Interviewer: What surface of the target does this binder cover?

Designer: It covers a patch on a DUF302 domain-containing protein from a Dehalococcoidia bacterium. A helix there presents hydrophobic and charged side chains, next to strands and loops that are largely polar.

Interviewer: The target sequence, possibly one domain of the protein, is: MSASSVEERPFALRRTASFDFIEGLNRTKEALREQGFDIATTLDASGALGHTCTILGVCDGDLLRRALEAHPDAGALLPCSVAVHASGDGIVVEAVDPTATLGGVGNEELTAIAAEVRERLANALARIPAGSR

The starting design, an 88-residue minibinder, is: SRYLERAKELFREYLKAVAERPGGKEFLQKILDAIDTDQDAEIFINALVNEQKRKGKPLKLSDGDRDELRDFILSEAAQERAALAAEQ

The two are predicted to dock like this:
């Protein structure tokens, strides 16, 4: 990972940016779509947490098909979660590290898929602008 | 209620603030395109409510107020999208 903006965490990739929440959420969606992901699910977690958070489930049809063909249990591990939190005057974005989920199955094909998806998630987070100015 | 009217005002102020930034009309278009469903509007409402609470200015919205605000946000976003399209 060449970008200092993306931080590796246990089971997750993390990025911060200086946007208000609405702008940051939209910038995150745009970055994910640029990497070929669809936003398959959206969960507004704000009510449960008492602070602003949206959790996105990201996937694409080819990824889903390949994973389920490799191992039927892959359905329990998809779509990949990306959480966007309001944090002070900015946002924090955290994407699951799929090598910790899909890669944990022990299936060789899922391990390869997990590495591909991780690279695309890392690229998406790295391309989120640092802030609105 | 007065809280509902304040929330509507804050939504309009937010869109105006976005539009007034350098390059803001392009980004305003992206925000407006992202406000398409009831859930999209609810995400905005929760973000607004939580921010006002953090600032010590809580918006005391009834369930009816929230329903009306959701409809208002969707309607305003549609109108603003149409206005931007007309400028093209």
């Amino acid at each position: 990972m060449s970008a200092s903006s993306v931080e590796e965490r246990p089971f997750a990739l993390r990025r911060t940016a200086s946007f208000d929440f609405i702008e940051g959420l939209n910038r995150t969606k745009e970055a994910l779509r640029e990497q070929g992901f669809d936003i398959a699910t959206t969960l507004d977690a704000s009510g449960a947490l008492g602070h602003t958070c949206t959790i996105l489930g990201v996937c694409d049809g080819d990824l889903l098909r390949r994973a389920l063909e490799a191992h039927p249990d892959a359905g329990a591990l998809l779509p990949c979660s990306v959480a966007v939190h309001a944090s002070g005057d900015g946002i924090v974005v955290e994407a699951v590290d799929p090598t910790a989920t899909l890669g944990g199955v022990g299936n060789e094909e899922l391990t390869a898929i997990a590495a591909e998806v991780r690279e695309r998630l890392a690229n998406a987070l790295a391309r989120i602008p640092a802030g609105s100015r | 209620s007065r809280y509902l009217e304040r929330a509507k005002e804050l939504f309009r102020e937010y869109l105006k603030a976005v539009a007034e930034r350098p390059g803001g009309k392009e980004f305003l278009q992206k925000i407006l395109d992202a406000i398409d469903t009831d859930q999209d509007a609810e995400i905005f409402i929760n973000a607004l409510v939580n921010e006002q609470k953090r600032k010590g200015k809580p918006l005391k919205l009834s369930d009816g107020d929230r329903d009306e605000l959701r409809d208002f946000i969707l309607s305003e976003a549609a109108q603003e999208r149409a206005a931007l399209a007309a400028e093209q």

What kind of evidence do we have?

Designer: The structures and binding outcomes are all predictions, with no measured affinities behind them. Each trial is compared with the parent, meaning the best design so far.

Interviewer: The first trial is Y14Q, in the binder's first helix. What happens?

Designer: Computed binding goes down. Binder Y14 hydrogen-bonds to target D20 and rests against D20 and I22. With glutamine, the binder has no reliable placement. Glutamine can still form hydrogen bonds, but it may lack the reach and broad surface of tyrosine.

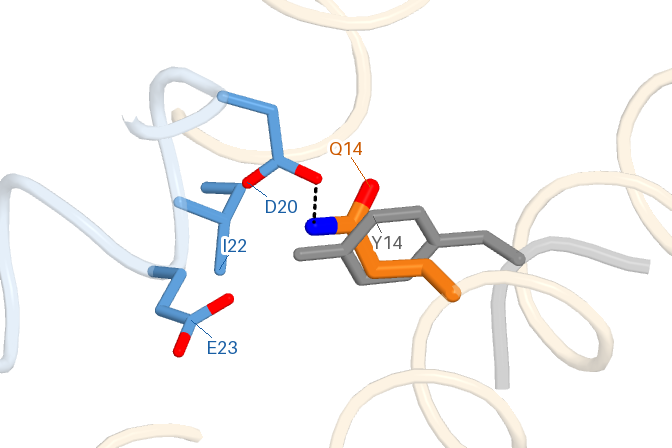
Y14Q near target D20, I22 and E23, with the old side chain gray, the new one orange and target residues blue. Each close-up shows one of several predicted models, with close polar atoms joined by dashes; the text counts only contacts that most of the models share.

Interviewer: What about F27Y together with F44Q?

Designer: Computed binding falls sharply. Binder F27, in the second helix, lies against target E23 and R27, while binder F44, in the third, covers target I22. The variant's position is uncertain. Putting a polar amide beside that isoleucine is a plausible cost, but the effects of the two mutations cannot be separated.

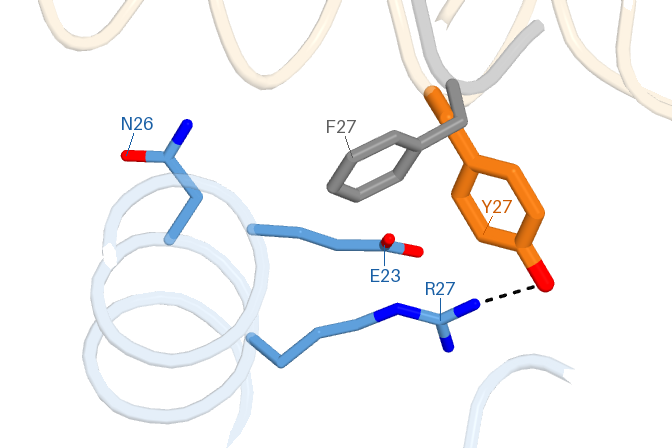
F27Y with target E23, N26 and R27.

Interviewer: How does Q39H fare, in the third helix?

Designer: It lowers computed binding. Binder Q39 leans on target T42, a strand residue, and hydrogen-bonds to its backbone. Histidine is more rigid and may not meet that backbone at the same angle, although there is no dependable structure to confirm this.

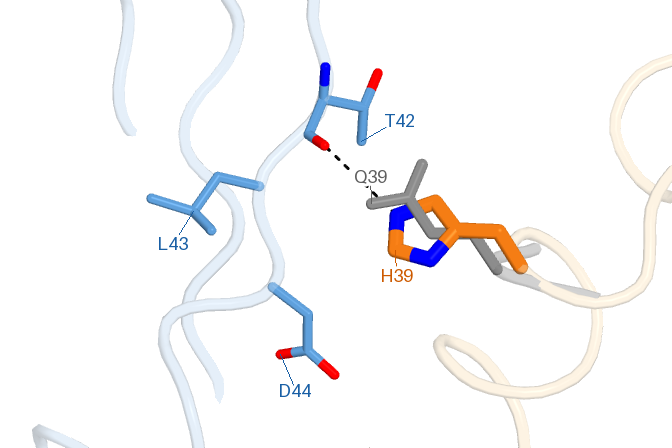
Q39H with target T42, L43 and D44.

Interviewer: Back at binder position 14, what does Y14F do?

Designer: Computed binding goes down a long way. Phenylalanine keeps the ring but lacks the hydroxyl that bonds to target D20, and the binder no longer docks convincingly. Taken with Y14Q, this suggests that the site favors a ring and a polar tip together.

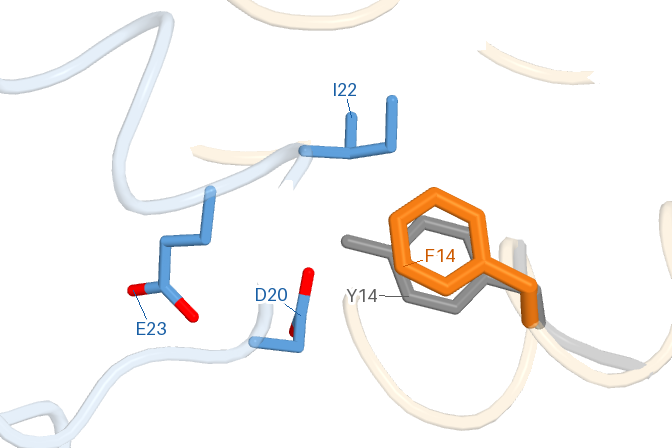
Y14F laid onto the earlier design's pose, with target D20, I22 and E23.

Interviewer: And V18A, farther along the first helix?

Designer: Computed binding goes up, and V18A is carried forward. Neither valine nor alanine touches the target consistently. Elsewhere, binder F27 loses its contact with target R27, and binder R21 comes near that same positively charged residue. These changes do not explain the gain.

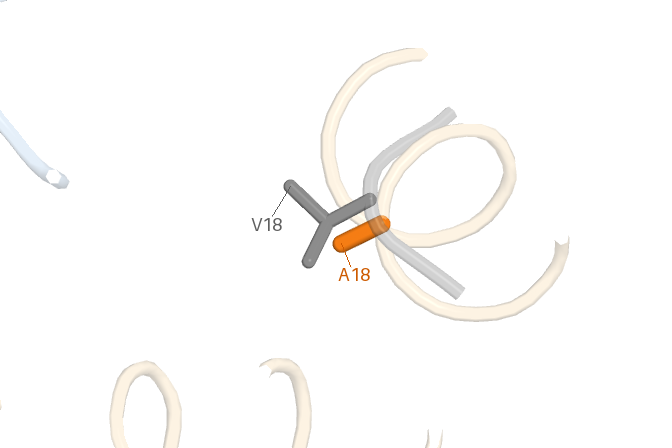
V18A, with no target residue close enough to be drawn.

Interviewer: On that parent, what comes of F27R with I31L?

Designer: A large rise in computed binding, so both mutations join the parent. The phenylalanine lay against target E23. The new binder R27 forms salt bridges with target E23 and E30 and lies alongside the target's own R27, despite their like charges. Binder residue 31 only grazes target I22 and N26, before and after. Pairing with the glutamates is an attractive explanation, but this trial cannot assign the credit to either mutation.

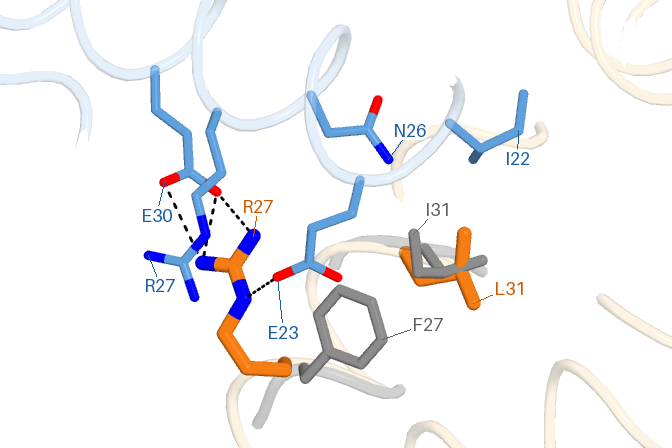
F27R and I31L with target I22, E23, N26, R27 and E30.

Interviewer: What if the binder then takes R27Y?

Designer: Computed binding holds about level, and the parent keeps arginine. Tyrosine gives up the salt bridges to target E23 and E30 and simply rests on E23, while binder R21 again approaches target R27. In this parent, then, those bridges appear dispensable, which cautions against crediting them with the previous gain.

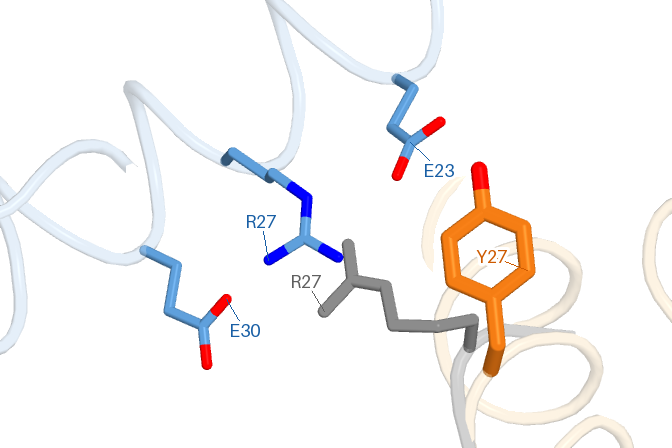
Binder R27Y with target E23, R27 and E30.

Interviewer: What does L31S do?

Designer: It leaves computed binding essentially unchanged, and leucine stays. Binder L31 skims target I22 and N26, and serine is just as marginal against E23 and N26, so there may be little packing to lose. Binder Y14 also loses its hydrogen bond and packing with target D20 at no evident cost, so that bond alone may not explain the Y14F result.

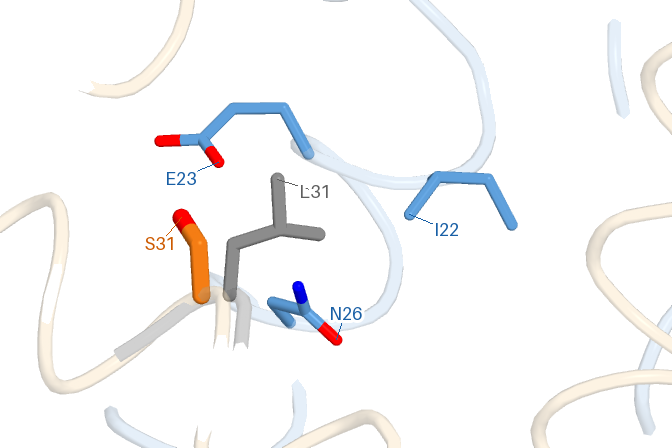
L31S with target I22, E23 and N26.

Interviewer: How about N50F, in the third helix?

Designer: Computed binding rises, and N50F becomes part of the parent. The asparagine hydrogen-bonded to target T52. Phenylalanine instead spreads across target S46 and the loop residues G50 and H51. Glycine leaves its backbone exposed, offering a surface for a flat ring, and that fit probably outweighs a hydrogen bond for which water can compete.

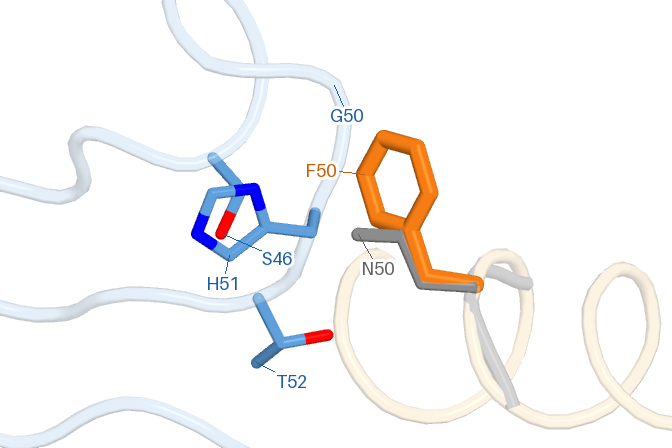
N50F with target S46, G50, H51 and T52.

Interviewer: And F50S at the same position?

Designer: That sends computed binding steeply down. Serine restores the hydrogen bond to target T52 but gives up the packing on S46, G50 and H51. Binder R27 also loses its bridge to target E30, which pairs with binder K30 instead, and binder R21 loses a bridge to target D20. Both small polar residues trail phenylalanine, suggesting that covering this loop matters more than bonding to it.

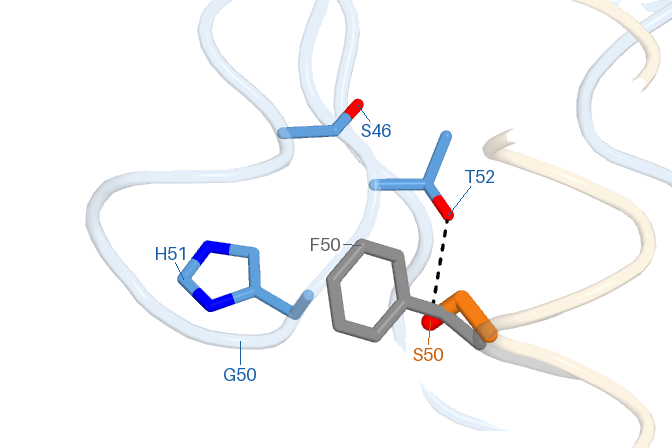
F50S with target S46, G50, H51 and T52.

Interviewer: What is the result of I43M?

Designer: A large drop in computed binding. Binder I43 sits against target D44 on a strand, and with methionine no clear binding arrangement emerges. Both side chains are hydrophobic, so the compact, branched shape of isoleucine may be what counts.

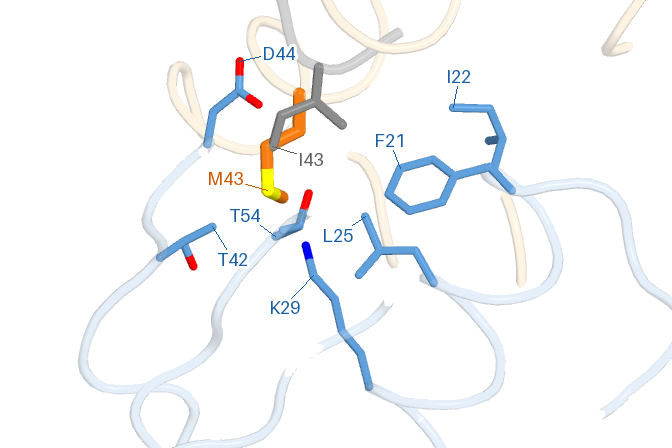
I43M with surrounding target residues, including I22, L25, T42 and D44.

Interviewer: Where does R27D take the binder?

Designer: Computed binding goes down. The arginine's salt bridges to target E23 and E30 disappear, and aspartate only brushes target R27. Binder K30 picks up a bridge to target E30 without making up the difference. A short, negative side chain is probably a poor match for a site flanked by glutamates.

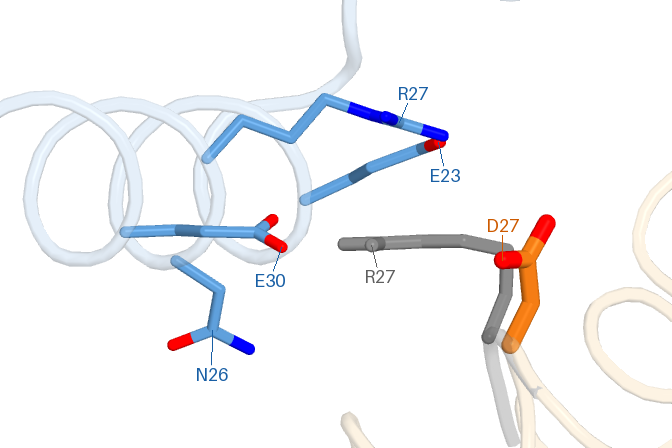
Binder R27D with target E23, N26, R27 and E30.

Interviewer: R27Y comes up again, now on the parent carrying F50. What happens?

Designer: This time computed binding drops heavily. As before, tyrosine trades the salt bridges for contact with target E23. Here, though, binder Y14 also loses a hydrogen bond to the backbone of target E23, and binder R21 loses its bridge to target D20. The cost of this mutation seems to depend on which neighboring contacts go with it.

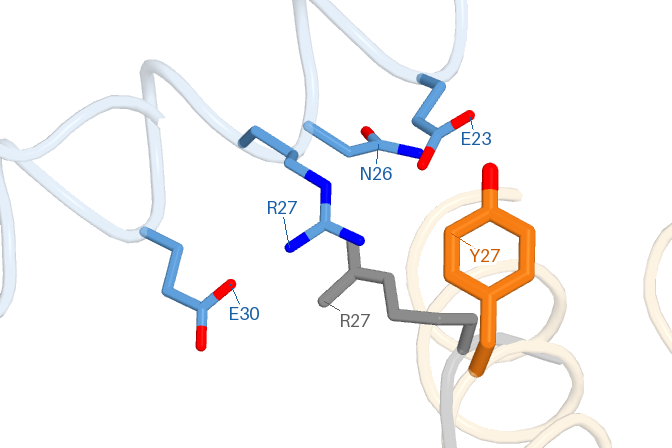
Binder R27Y with target E23, N26, R27 and E30.

Interviewer: How does I43R turn out?

Designer: Computed binding is far lower. Isoleucine's neighbor, target D44, might look like a partner for arginine, but the variant cannot be placed with any certainty. As with methionine, a longer, flexible side chain may not fit where isoleucine does.

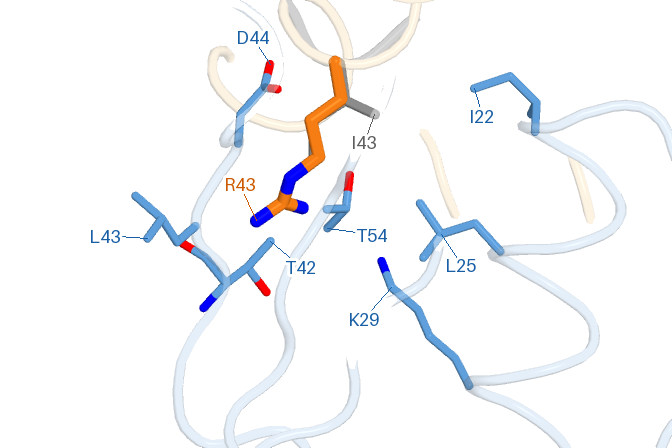
I43R laid onto the earlier design's pose, with target residues including L25, K29, T42 and D44.

Interviewer: What about L31F combined with A47E?

Designer: Together they bring computed binding down sharply. Binder A47 nestles against target F21 and I22, whereas binder L31 hardly reaches the target. The new contacts are too uncertain to describe. Glutamate would bring bulk and charge to a hydrophobic spot, though the larger ring at binder position 31 could also contribute.

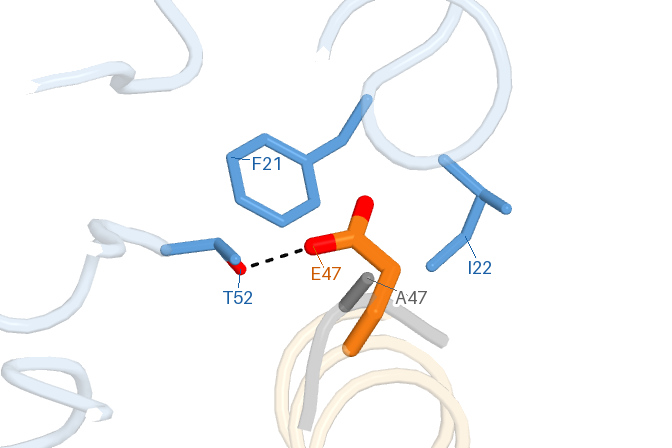
A47E with target F21, I22 and T52.

Interviewer: And F44I with F50P?

Designer: Computed binding falls a great deal. The pair removes the binder rings that cover target I22 and the patch of S46, G50 and H51, leaving no trustworthy model of the complex. Proline also tends to disrupt helices. Lost packing and a distorted third helix are both plausible, and neither mutation can be singled out.

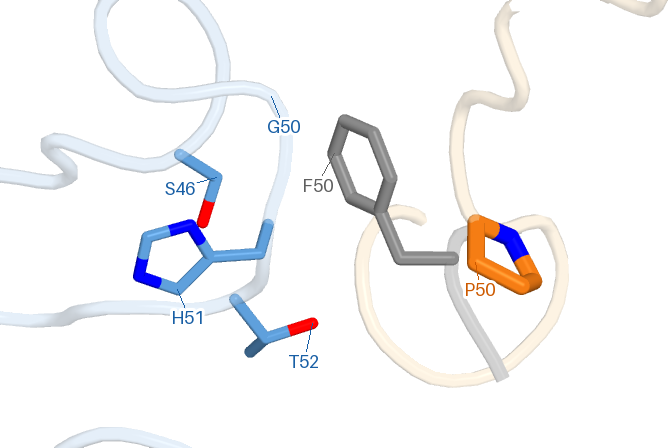
F50P laid onto the earlier design's pose, with target S46, G50, H51 and T52.

Interviewer: What does R21H do, in the loop after the binder's first helix?

Designer: Computed binding goes down by a wide margin. Binder R21 forms salt bridges with target D20 and E23, while histidine makes only glancing contact with target S132. Binder Y14 loses its bond to the target E23 backbone and binder R27 draws away from target R27, although binder K30 gains a bridge to target E30. Histidine is probably too short, and too seldom charged, to serve this acidic patch.

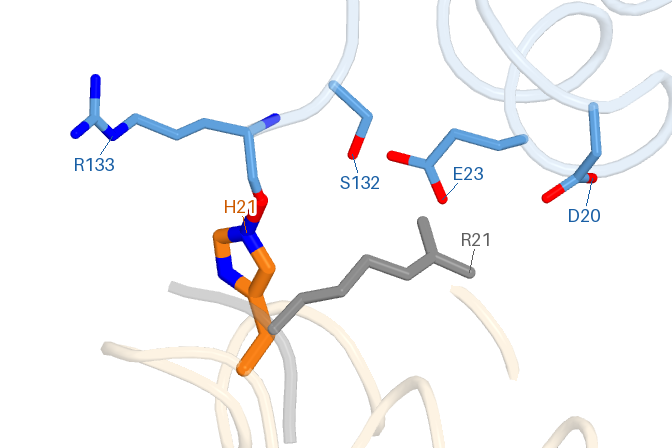
R21H with target D20, E23, S132 and R133.

Interviewer: Which design comes out best overall?

Designer: The one carrying V18A, F27R, I31L and N50F. Its computed binding is far above that of the start, and its interface is predicted with confidence. Its sequence is: SRYLERAKELFREYLKAAAERPGGKERLQKLLDAIDTDQDAEIFINALVFEQKRKGKPLKLSDGDRDELRDFILSEAAQERAALAAEQ

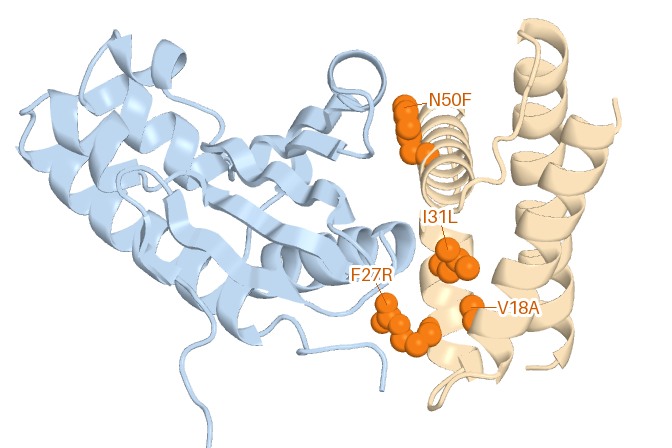
The whole final complex, with the target pale blue, the binder pale orange and side chains that differ from the start as orange spheres.

Interviewer: So what does this target want from a binder?

Designer: Around the target's helix, the predictions favor long, positive side chains facing the acids: binder R21 for target D20 and E23, and binder R27 for target E23 and E30, though the value of that second arginine depends on the parent. Beside them, they favor tyrosine at binder position 14, with both its ring and its hydroxyl.

Along the binder's third helix, they favor a close fit. That means Q39 reaching the backbone of target T42, a branched I43 against target D44, and an aromatic F50 over target S46, G50 and H51. Binder F44 and A47 cover the hydrophobic spot around target I22, but the evidence for keeping them comes only from paired mutations. Binder N46 and R54 add polar contacts to target D44 and D89, whose importance is untested. Alanine is favored over valine at binder position 18 for no visible reason, and position 31 tolerates leucine or serine.

The predictions argue against giving the binder glutamine or phenylalanine at 14, histidine at 21 or 39, aspartate at 27, a long flexible side chain at 43, or a small polar one at 50.